Interviewer: How does a small helical protein grip a patch of strands and loops where greasy side chains, a tryptophan among them, sit beside charged arginines? That is the problem posed by this site on a DprA winged helix domain-containing protein from Actinomycetota.

The target sequence is: MSWRSHAENQAGVLMDDRRAHNHERDRQTVLDLIPSMQSWSPAVTTEELLKTVHLPRHRVLMLLHELHADGLAVEAGGRWRRSRGV

The starting 91-residue minibinder is: SEIEEIFDLQEEMVKILKEIASIAGENPEEIKDFISKKIKEARKKGKSPKEAYKEAIKEMKKLRKFYSKKGKKIYKDPEKVLEIAEKEEEN

Here is the predicted structure of the unmutated complex.
């Protein structure tokens, strides 16, 4: 009992670490494609991000929502720029 | 919204920059650096982002008008170009 329970706990910790790593990787991938507020590149559209990022649509949308909620990106009319400090 | 208006102003800046580069045949980097410096200076003086971008667009329109009249030129200094353009408008 205790040996199986310990191994199951360690497997859970390793899976949580992998998910956190993948999430941070995907989050950074999306953020890197969003031009800064000071960039002379045009603001990127949600549609352009969906075409460019090799992730499922719902995951890209979730990450964008998260970046916006965290204050790392701003959006107007489907156009995105990175907020101050990114 | 204010964010939407700022994005629209930035898109106008990019459009005017491309027009100037097309007319003058010059690398736009000097113009980018000059305008970015003007925006930073305006923000340091307490102007809002919207006000700073609107002022930058006015300067860029003066540059565009100058290059449209003169064509490709050897003038590399946007500040000097604006000085010349402003003197010609006074006459």
């Amino acid at each position: 009992m205790s040996w199986r329970s310990h191994a199951e706990n360690q497997a859970g910790v390793l899976m949580d670490d992998r998910r956190a790593h993948n999430h941070e990787r995907d989050r950074q991938t999306v953020l890197d494609l969003i031009p800064s507020m000071q960039s002379w590149s045009p603001a990127v559209t949600t549609e352009e991000l969906l075409k460019t990022v090799h992730l499922p649509r719902h995951r890209v949308l979730m990450l964008l929502h998260e970046l916006h909620a965290d204050g790392l990106a701003v959006e107007a009319g489907g156009r995105w720029r990175r907020s101050r400090g990114v | 919204s204010e964010i939407e208006e700022i994005f629209d102003l930035q898109e106008e800046m990019v459009k005017i920059l491309k027009e100037i580069a097309s007319i003058a045949g010059e690398n736009p980097e000097e113009i980018k650096d000059f305008i970015s410096k003007k925006i930073k200076e305006a923000r340091k003086k307490g102007k809002s982002p919207k006000e700073a971008y609107k002022e930058a667009i006015k300067e860029m329109k003066k540059l565009r008008k100058f290059y449209s009249k003169k064509g490709k030129k050897i003038y590399k200094d946007p500040e000097k170009v604006l000085e010349i353009a402003e003197k010609e408008e006074e006459n």

Designer: It has to offer both nonpolar surface and polar partners. The binder's first helix lies against the target's strands at Val74, Ala76, Arg79 and Arg81, while side chains from three helices gather around the target's Trp40, in a loop. Every structure and binding outcome here is a computed prediction, with no measured affinity behind it.

Interviewer: Each trial edits the binder and is compared with the working design, the best so far. Is predicted binding tighter or looser after p.Lys32Glu?

Designer: Neither, really, so Lys32 stays. This residue in the second helix rests against the target's Trp40, and glutamate does too. Since reversing the charge matters so little, the contact probably relies on the methylene groups both side chains share.

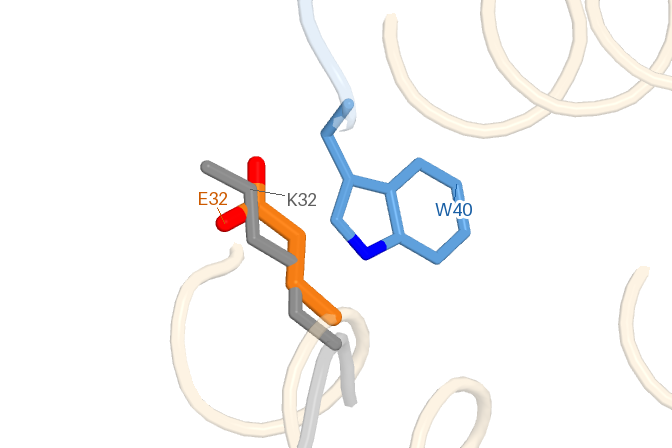
The p.Lys32Glu edit beside the target's Trp40, with the old side chain gray, the new one orange and target residues blue. Dashes in these pictures mark polar contacts in a single prediction; the text follows the consensus of the predictions, so the two can differ.

Interviewer: Before I put p.Met13Ile on the order sheet, is it expected to hurt binding?

Designer: Yes, predicted binding suffers, and we keep methionine. Either residue at this first-helix position touches the target's Trp40, but with isoleucine the binder's Met60 loses its own contact with that ring. Branching near the backbone may disturb a cluster that flexible methionine fits comfortably.

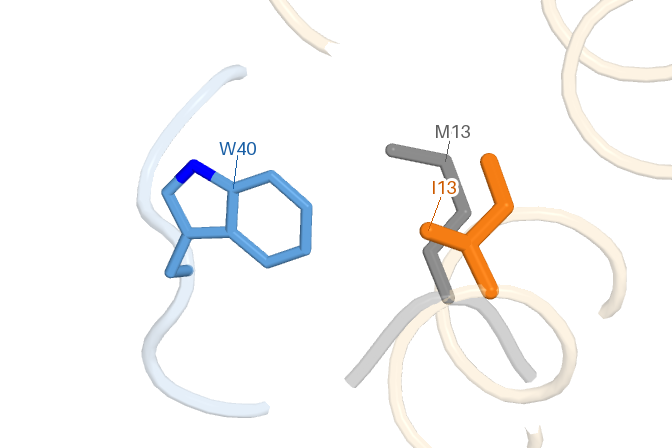
The p.Met13Ile edit and the target's Trp40.

Interviewer: Does p.Phe7Glu bring about stronger predicted binding than the working design has?

Designer: No, it weakens sharply, and the edit is dropped. Phe7, in the first helix, lies against the target's Met37, Val74, Ala76, Arg79 and Arg81. With glutamate, the model cannot place the binder reliably. An acid might seem a natural partner for arginines, but it apparently cannot replace a broad ring covering nonpolar surface.

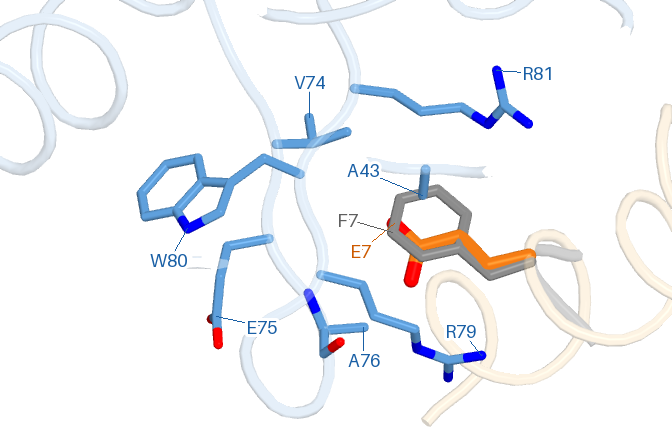
The p.Phe7Glu variant laid onto the earlier pose, with target residues including Val74, Ala76, Arg79 and Arg81.

Interviewer: Tighter or looser in the model after p.Phe7Met?

Designer: Looser, so Phe7 remains. Of the ring's target partners, methionine retains only Arg79. Being hydrophobic seems insufficient here, as a slender chain cannot span the surface that a flat aromatic ring does.

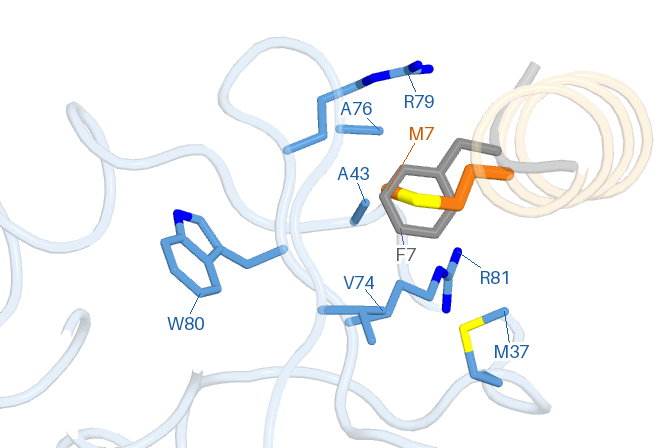
The p.Phe7Met edit among target residues including Met37, Val74, Ala76, Arg79 and Arg81.

Interviewer: Would ordering p.Lys32Leu cost us any predicted binding?

Designer: Yes, it would, and we leave it out. Leucine still meets the target's Trp40, so the contacts don't explain the loss. Given that glutamate is tolerated, the position may prefer a longer chain with a polar tip to a branched, greasy one.

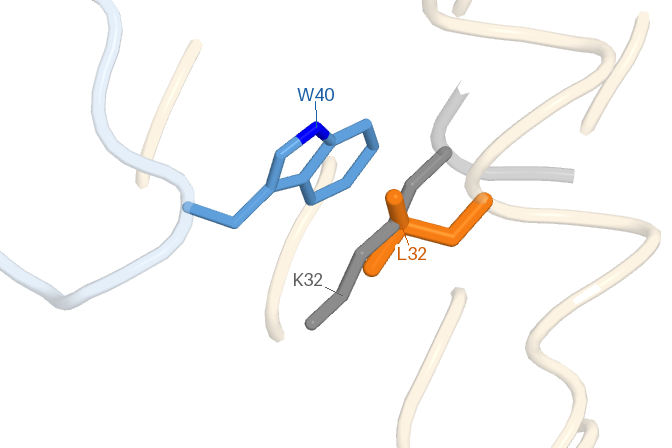
The p.Lys32Leu edit next to the target's Trp40.

Interviewer: Does p.Glu41Lys strengthen the modelled binding?

Designer: No, it matches the working design, which stays as it is. Neither glutamate nor lysine at this second-helix position makes lasting contact with the target, which is probably why the charge can flip.

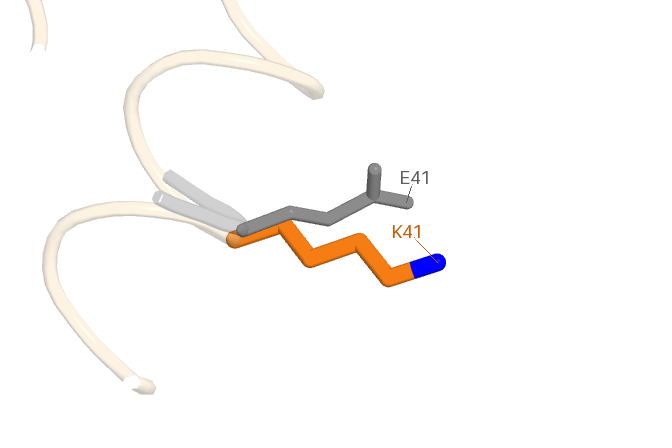
The p.Glu41Lys edit, with no target residue near enough to be drawn.

Interviewer: What about p.Ile3Leu: tighter or looser?

Designer: Tighter, by the prediction, and Leu3 joins the working design. Near the start of the first helix, both residues sit against the target's Val74 and Ala76, so no new partner accounts for the gain. Leucine branches farther from the backbone and generally favors helices, so it may settle more easily on this small nonpolar patch.

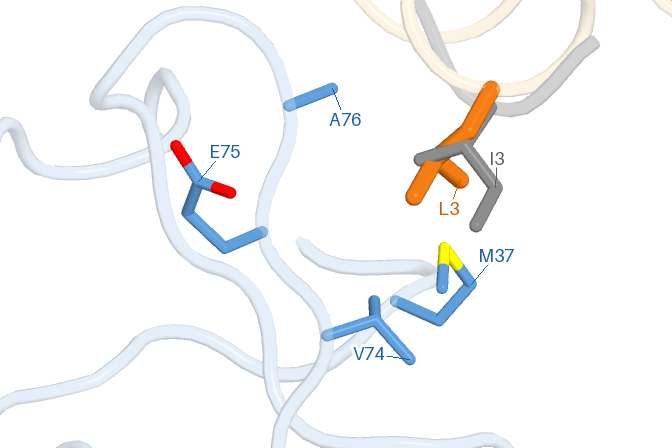
The p.Ile3Leu edit with the target's Met37, Val74, Glu75 and Ala76.

Interviewer: Suppose p.Phe7Lys goes on the order sheet. Is it predicted to hurt?

Designer: Yes, severely, and it is set aside. In the working design, Phe7 touches the target's Ala43, Ala76, Arg79 and Arg81, whereas the lysine variant has no dependable bound arrangement. Losing the ring is the likely cause, perhaps compounded by a positive charge near arginines.

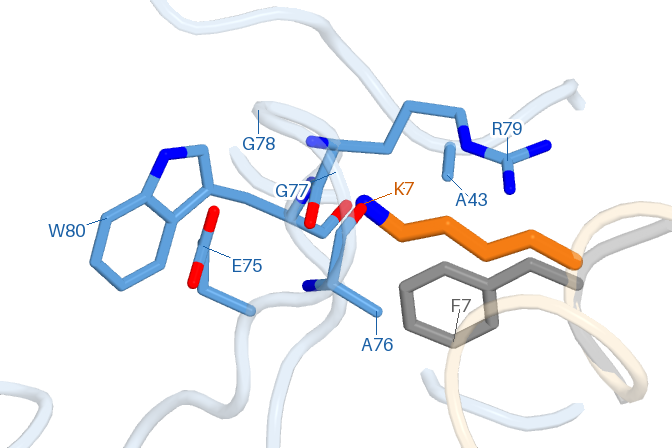
The p.Phe7Lys variant laid onto the earlier pose, with target residues including Ala43, Ala76 and Arg79.

Interviewer: Does stronger binding result from p.Leu17His?

Designer: No, the prediction is about level, and Leu17 stays. This first-helix residue borders the target's Trp40, and histidine preserves the contact. Its ring, though more polar, can plausibly lie against tryptophan about as well as leucine does.

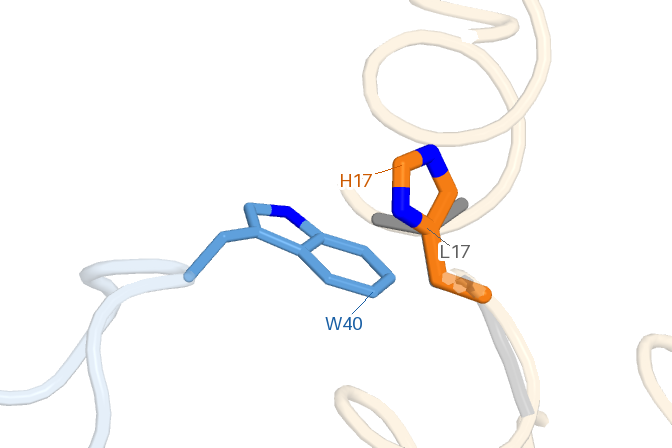
The p.Leu17His edit alongside the target's Trp40.

Interviewer: And after p.Val14Ile, is the computed grip tighter or looser?

Designer: Tighter, so the working design now carries Ile14 along with Leu3. Valine at this first-helix position reaches only the target's Trp40, while isoleucine also reaches Pro42 in the same loop. The extra carbon probably fills a little space against the proline's nonpolar ring.

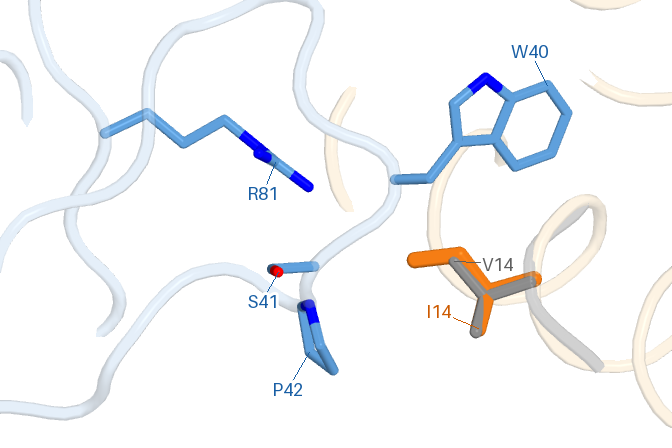
The p.Val14Ile edit with the target's Trp40, Ser41, Pro42 and Arg81.

Interviewer: Before I order p.Glu11Asp, should I expect binding to suffer?

Designer: No, it's predicted to be essentially neutral, and Glu11 is retained. From the first helix, glutamate forms a salt bridge with the target's Arg79 and also lies along it. The shorter aspartate keeps just the salt bridge, suggesting that charge pairing is the more useful part.

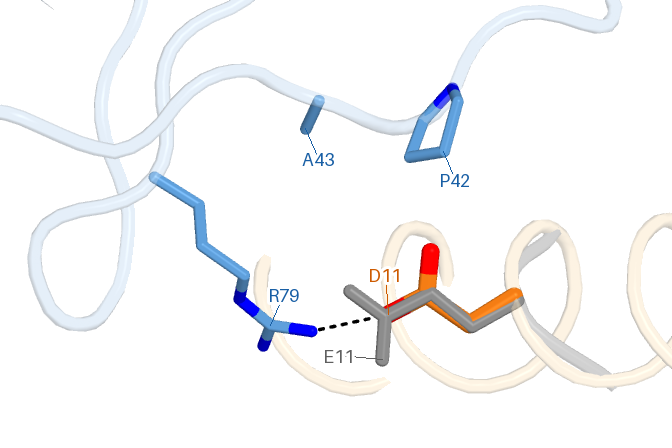
The p.Glu11Asp edit near the target's Pro42, Ala43 and Arg79.

Interviewer: Does p.Lys40Glu give stronger predicted binding?

Designer: No, it comes out about equal, so the binder keeps Lys40. The target's Arg84 is in the neighborhood of this second-helix position, but neither side chain engages the target steadily. A complementary charge that is merely nearby seems to add little.

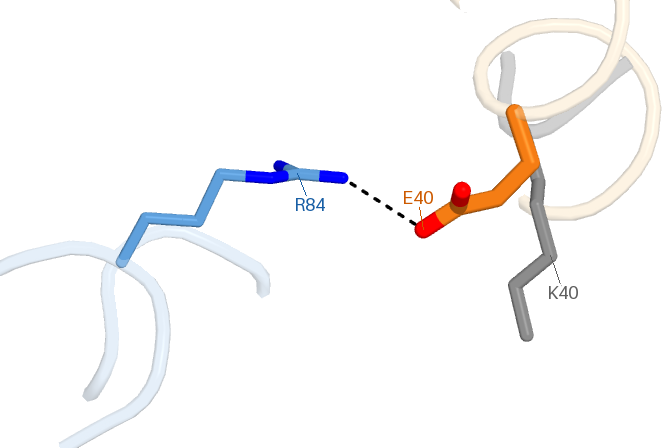
The p.Lys40Glu edit and the target's Arg84.

Interviewer: Tighter or looser with p.Lys62Ala?

Designer: Neither, according to the model, and we don't adopt it. This third-helix position has no persistent target contact before or after, so trimming the side chain presumably removes nothing the interface uses.

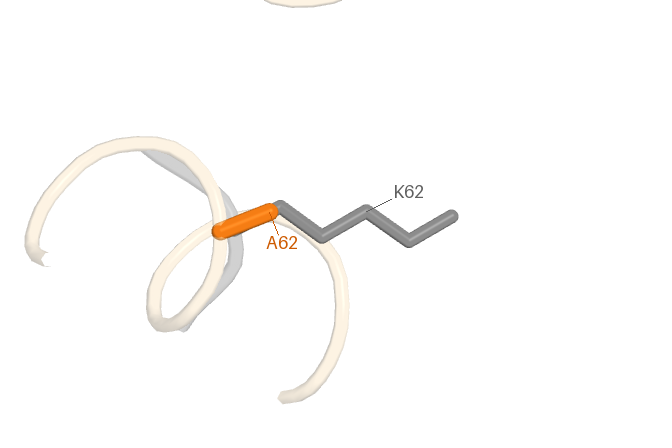
The p.Lys62Ala edit, with no target residue within drawing range.

Interviewer: If I add p.Pro49Glu to the order, does the prediction say it hurts?

Designer: No, it makes essentially no difference, and Pro49 stays. The proline, in the third helix, has no stable contact with the target. Glutamate gains a salt bridge to the target's Arg84, while the binder's Phe7 loses touch with the target's Met37. Those changes might offset each other, or the bridge may be worth little because water competes for both charges.

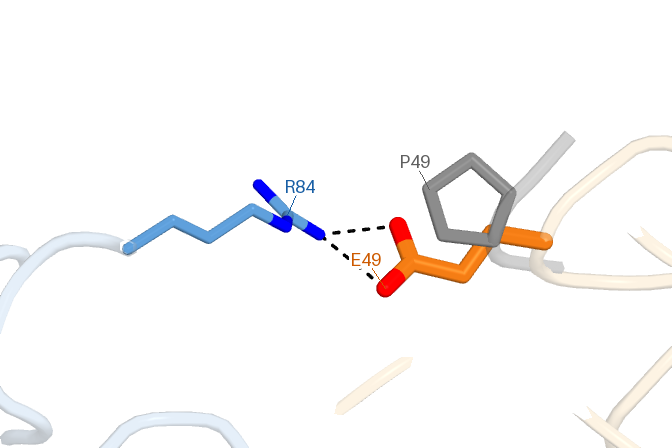
The p.Pro49Glu edit with the target's Arg84.

Interviewer: Does p.Lys32Asp bring about stronger binding?

Designer: No, predicted binding weakens, so lysine stays. Aspartate still touches the target's Trp40, and Phe7 slips off the target's Met37, though that same loss is harmless overall with p.Pro49Glu. Because glutamate is tolerated at position 32, negative charge alone is an unlikely culprit. Aspartate and leucine both branch earlier than glutamate, which suggests that a longer unbranched stretch suits the tryptophan.

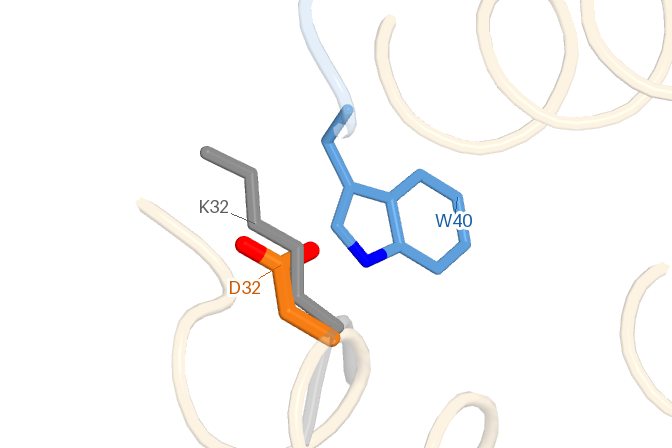
The p.Lys32Asp edit against the target's Trp40.

Interviewer: Is the modelled complex tighter or looser after p.Leu3Val?

Designer: Much the same, and we keep Leu3. Valine holds on to the target's Val74 and Ala76. Meanwhile, Phe7 picks up the target's Val74, Glu75 and Trp80, and Ile14 loses the target's Pro42, as if a small shift trades one contact for another. Valine branches at the same carbon as isoleucine, so branching alone cannot explain leucine's earlier advantage.

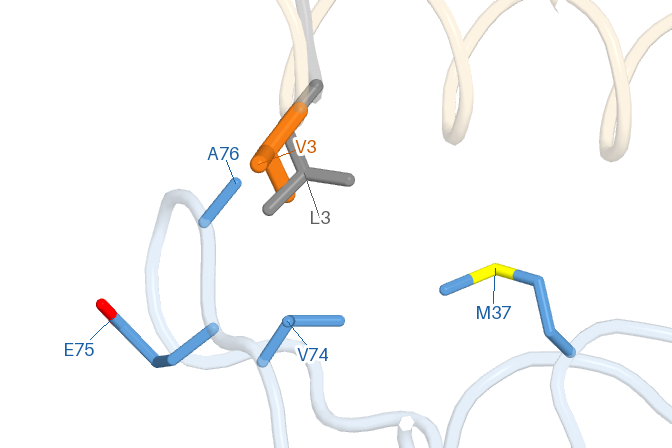
The p.Leu3Val edit with the target's Met37, Val74, Glu75 and Ala76.

Interviewer: Before p.Met60Val goes on the sheet, is it expected to harm binding?

Designer: Yes, the model has binding suffer, and the edit is left out. Met60 extends from the third helix to the target's Trp40. Valine loses that contact, and the hydrogen bond from the binder's Ser36 to Trp40 disappears too. Methionine's length probably helps hold the ring where serine can meet it.

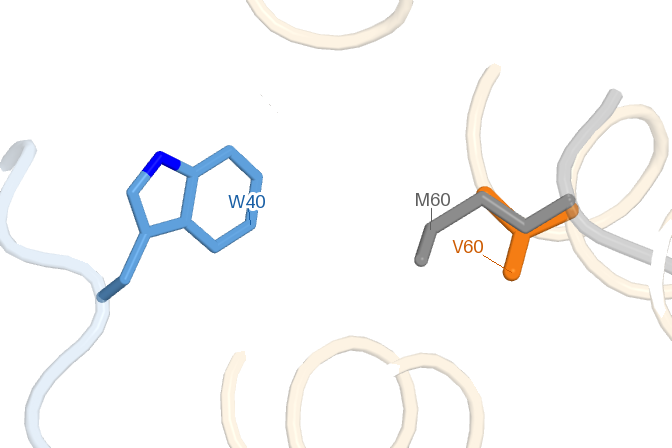
The p.Met60Val edit and the target's Trp40.

Interviewer: Does p.Phe7Asp make predicted binding stronger?

Designer: No, it is far weaker, and Phe7 stays. The ring now lies against the target's Met37, Ala76, Arg79 and Arg81, but aspartate leaves the binder's placement uncertain. Charges of either sign fare very poorly here and methionine falls short too, which points to a need for a broad nonpolar face.

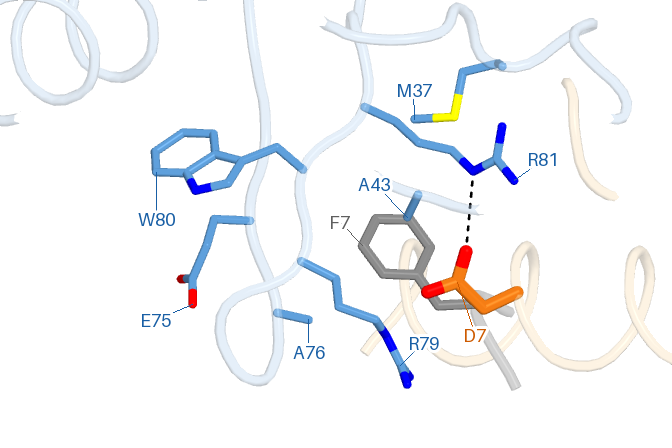
The p.Phe7Asp variant laid onto the earlier pose, with target residues including Met37, Ala76, Arg79 and Arg81.

Interviewer: Which design comes out best overall?

Designer: The one carrying p.Ile3Leu and p.Val14Ile. It is predicted to bind better than the starting design, with a confidently modelled interface.

Its sequence is: SELEEIFDLQEEMIKILKEIASIAGENPEEIKDFISKKIKEARKKGKSPKEAYKEAIKEMKKLRKFYSKKGKKIYKDPEKVLEIAEKEEEN

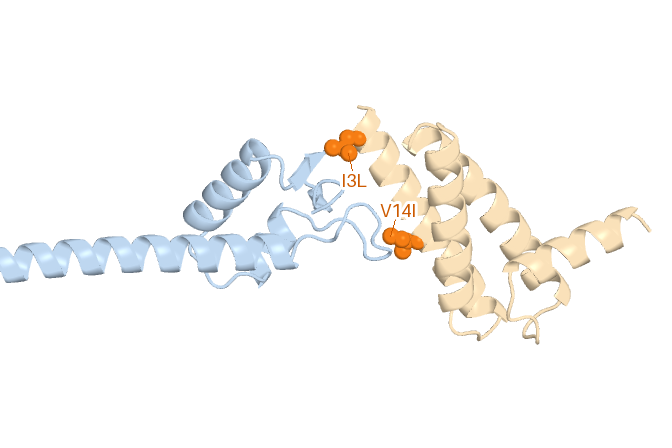
The final complex, with the target pale blue, the binder pale orange and the side chains changed from the start as orange spheres.

Interviewer: So what does this target want from a binder?

Designer: Along the target's strands, the predictions favor an aromatic ring at binder position 7, with a compact hydrophobic residue at 3, where leucine beats isoleucine and valine matches leucine. The binder's Asp8 and an acid at 11 pair with the target's Arg79, and Gln10 hydrogen-bonds to the target's Arg81 and Met37 backbone, although positions 8 and 10 are untested. So is the binder's Arg43, which sits near the like charge of the target's Arg84.

Around the target's Trp40, they favor flexible methionines at 13 and 60, isoleucine at 14 to reach Pro42, leucine or histidine at 17, and lysine or glutamate at 32, with the binder's Ile35 and Ser36 completing the enclosure. The edits tried at 40, 41, 49 and 62 change little. Above all, the predictions argue against replacing Phe7 with a charged residue, and they also discourage methionine there and shorter, branched side chains at 13, 32 and 60.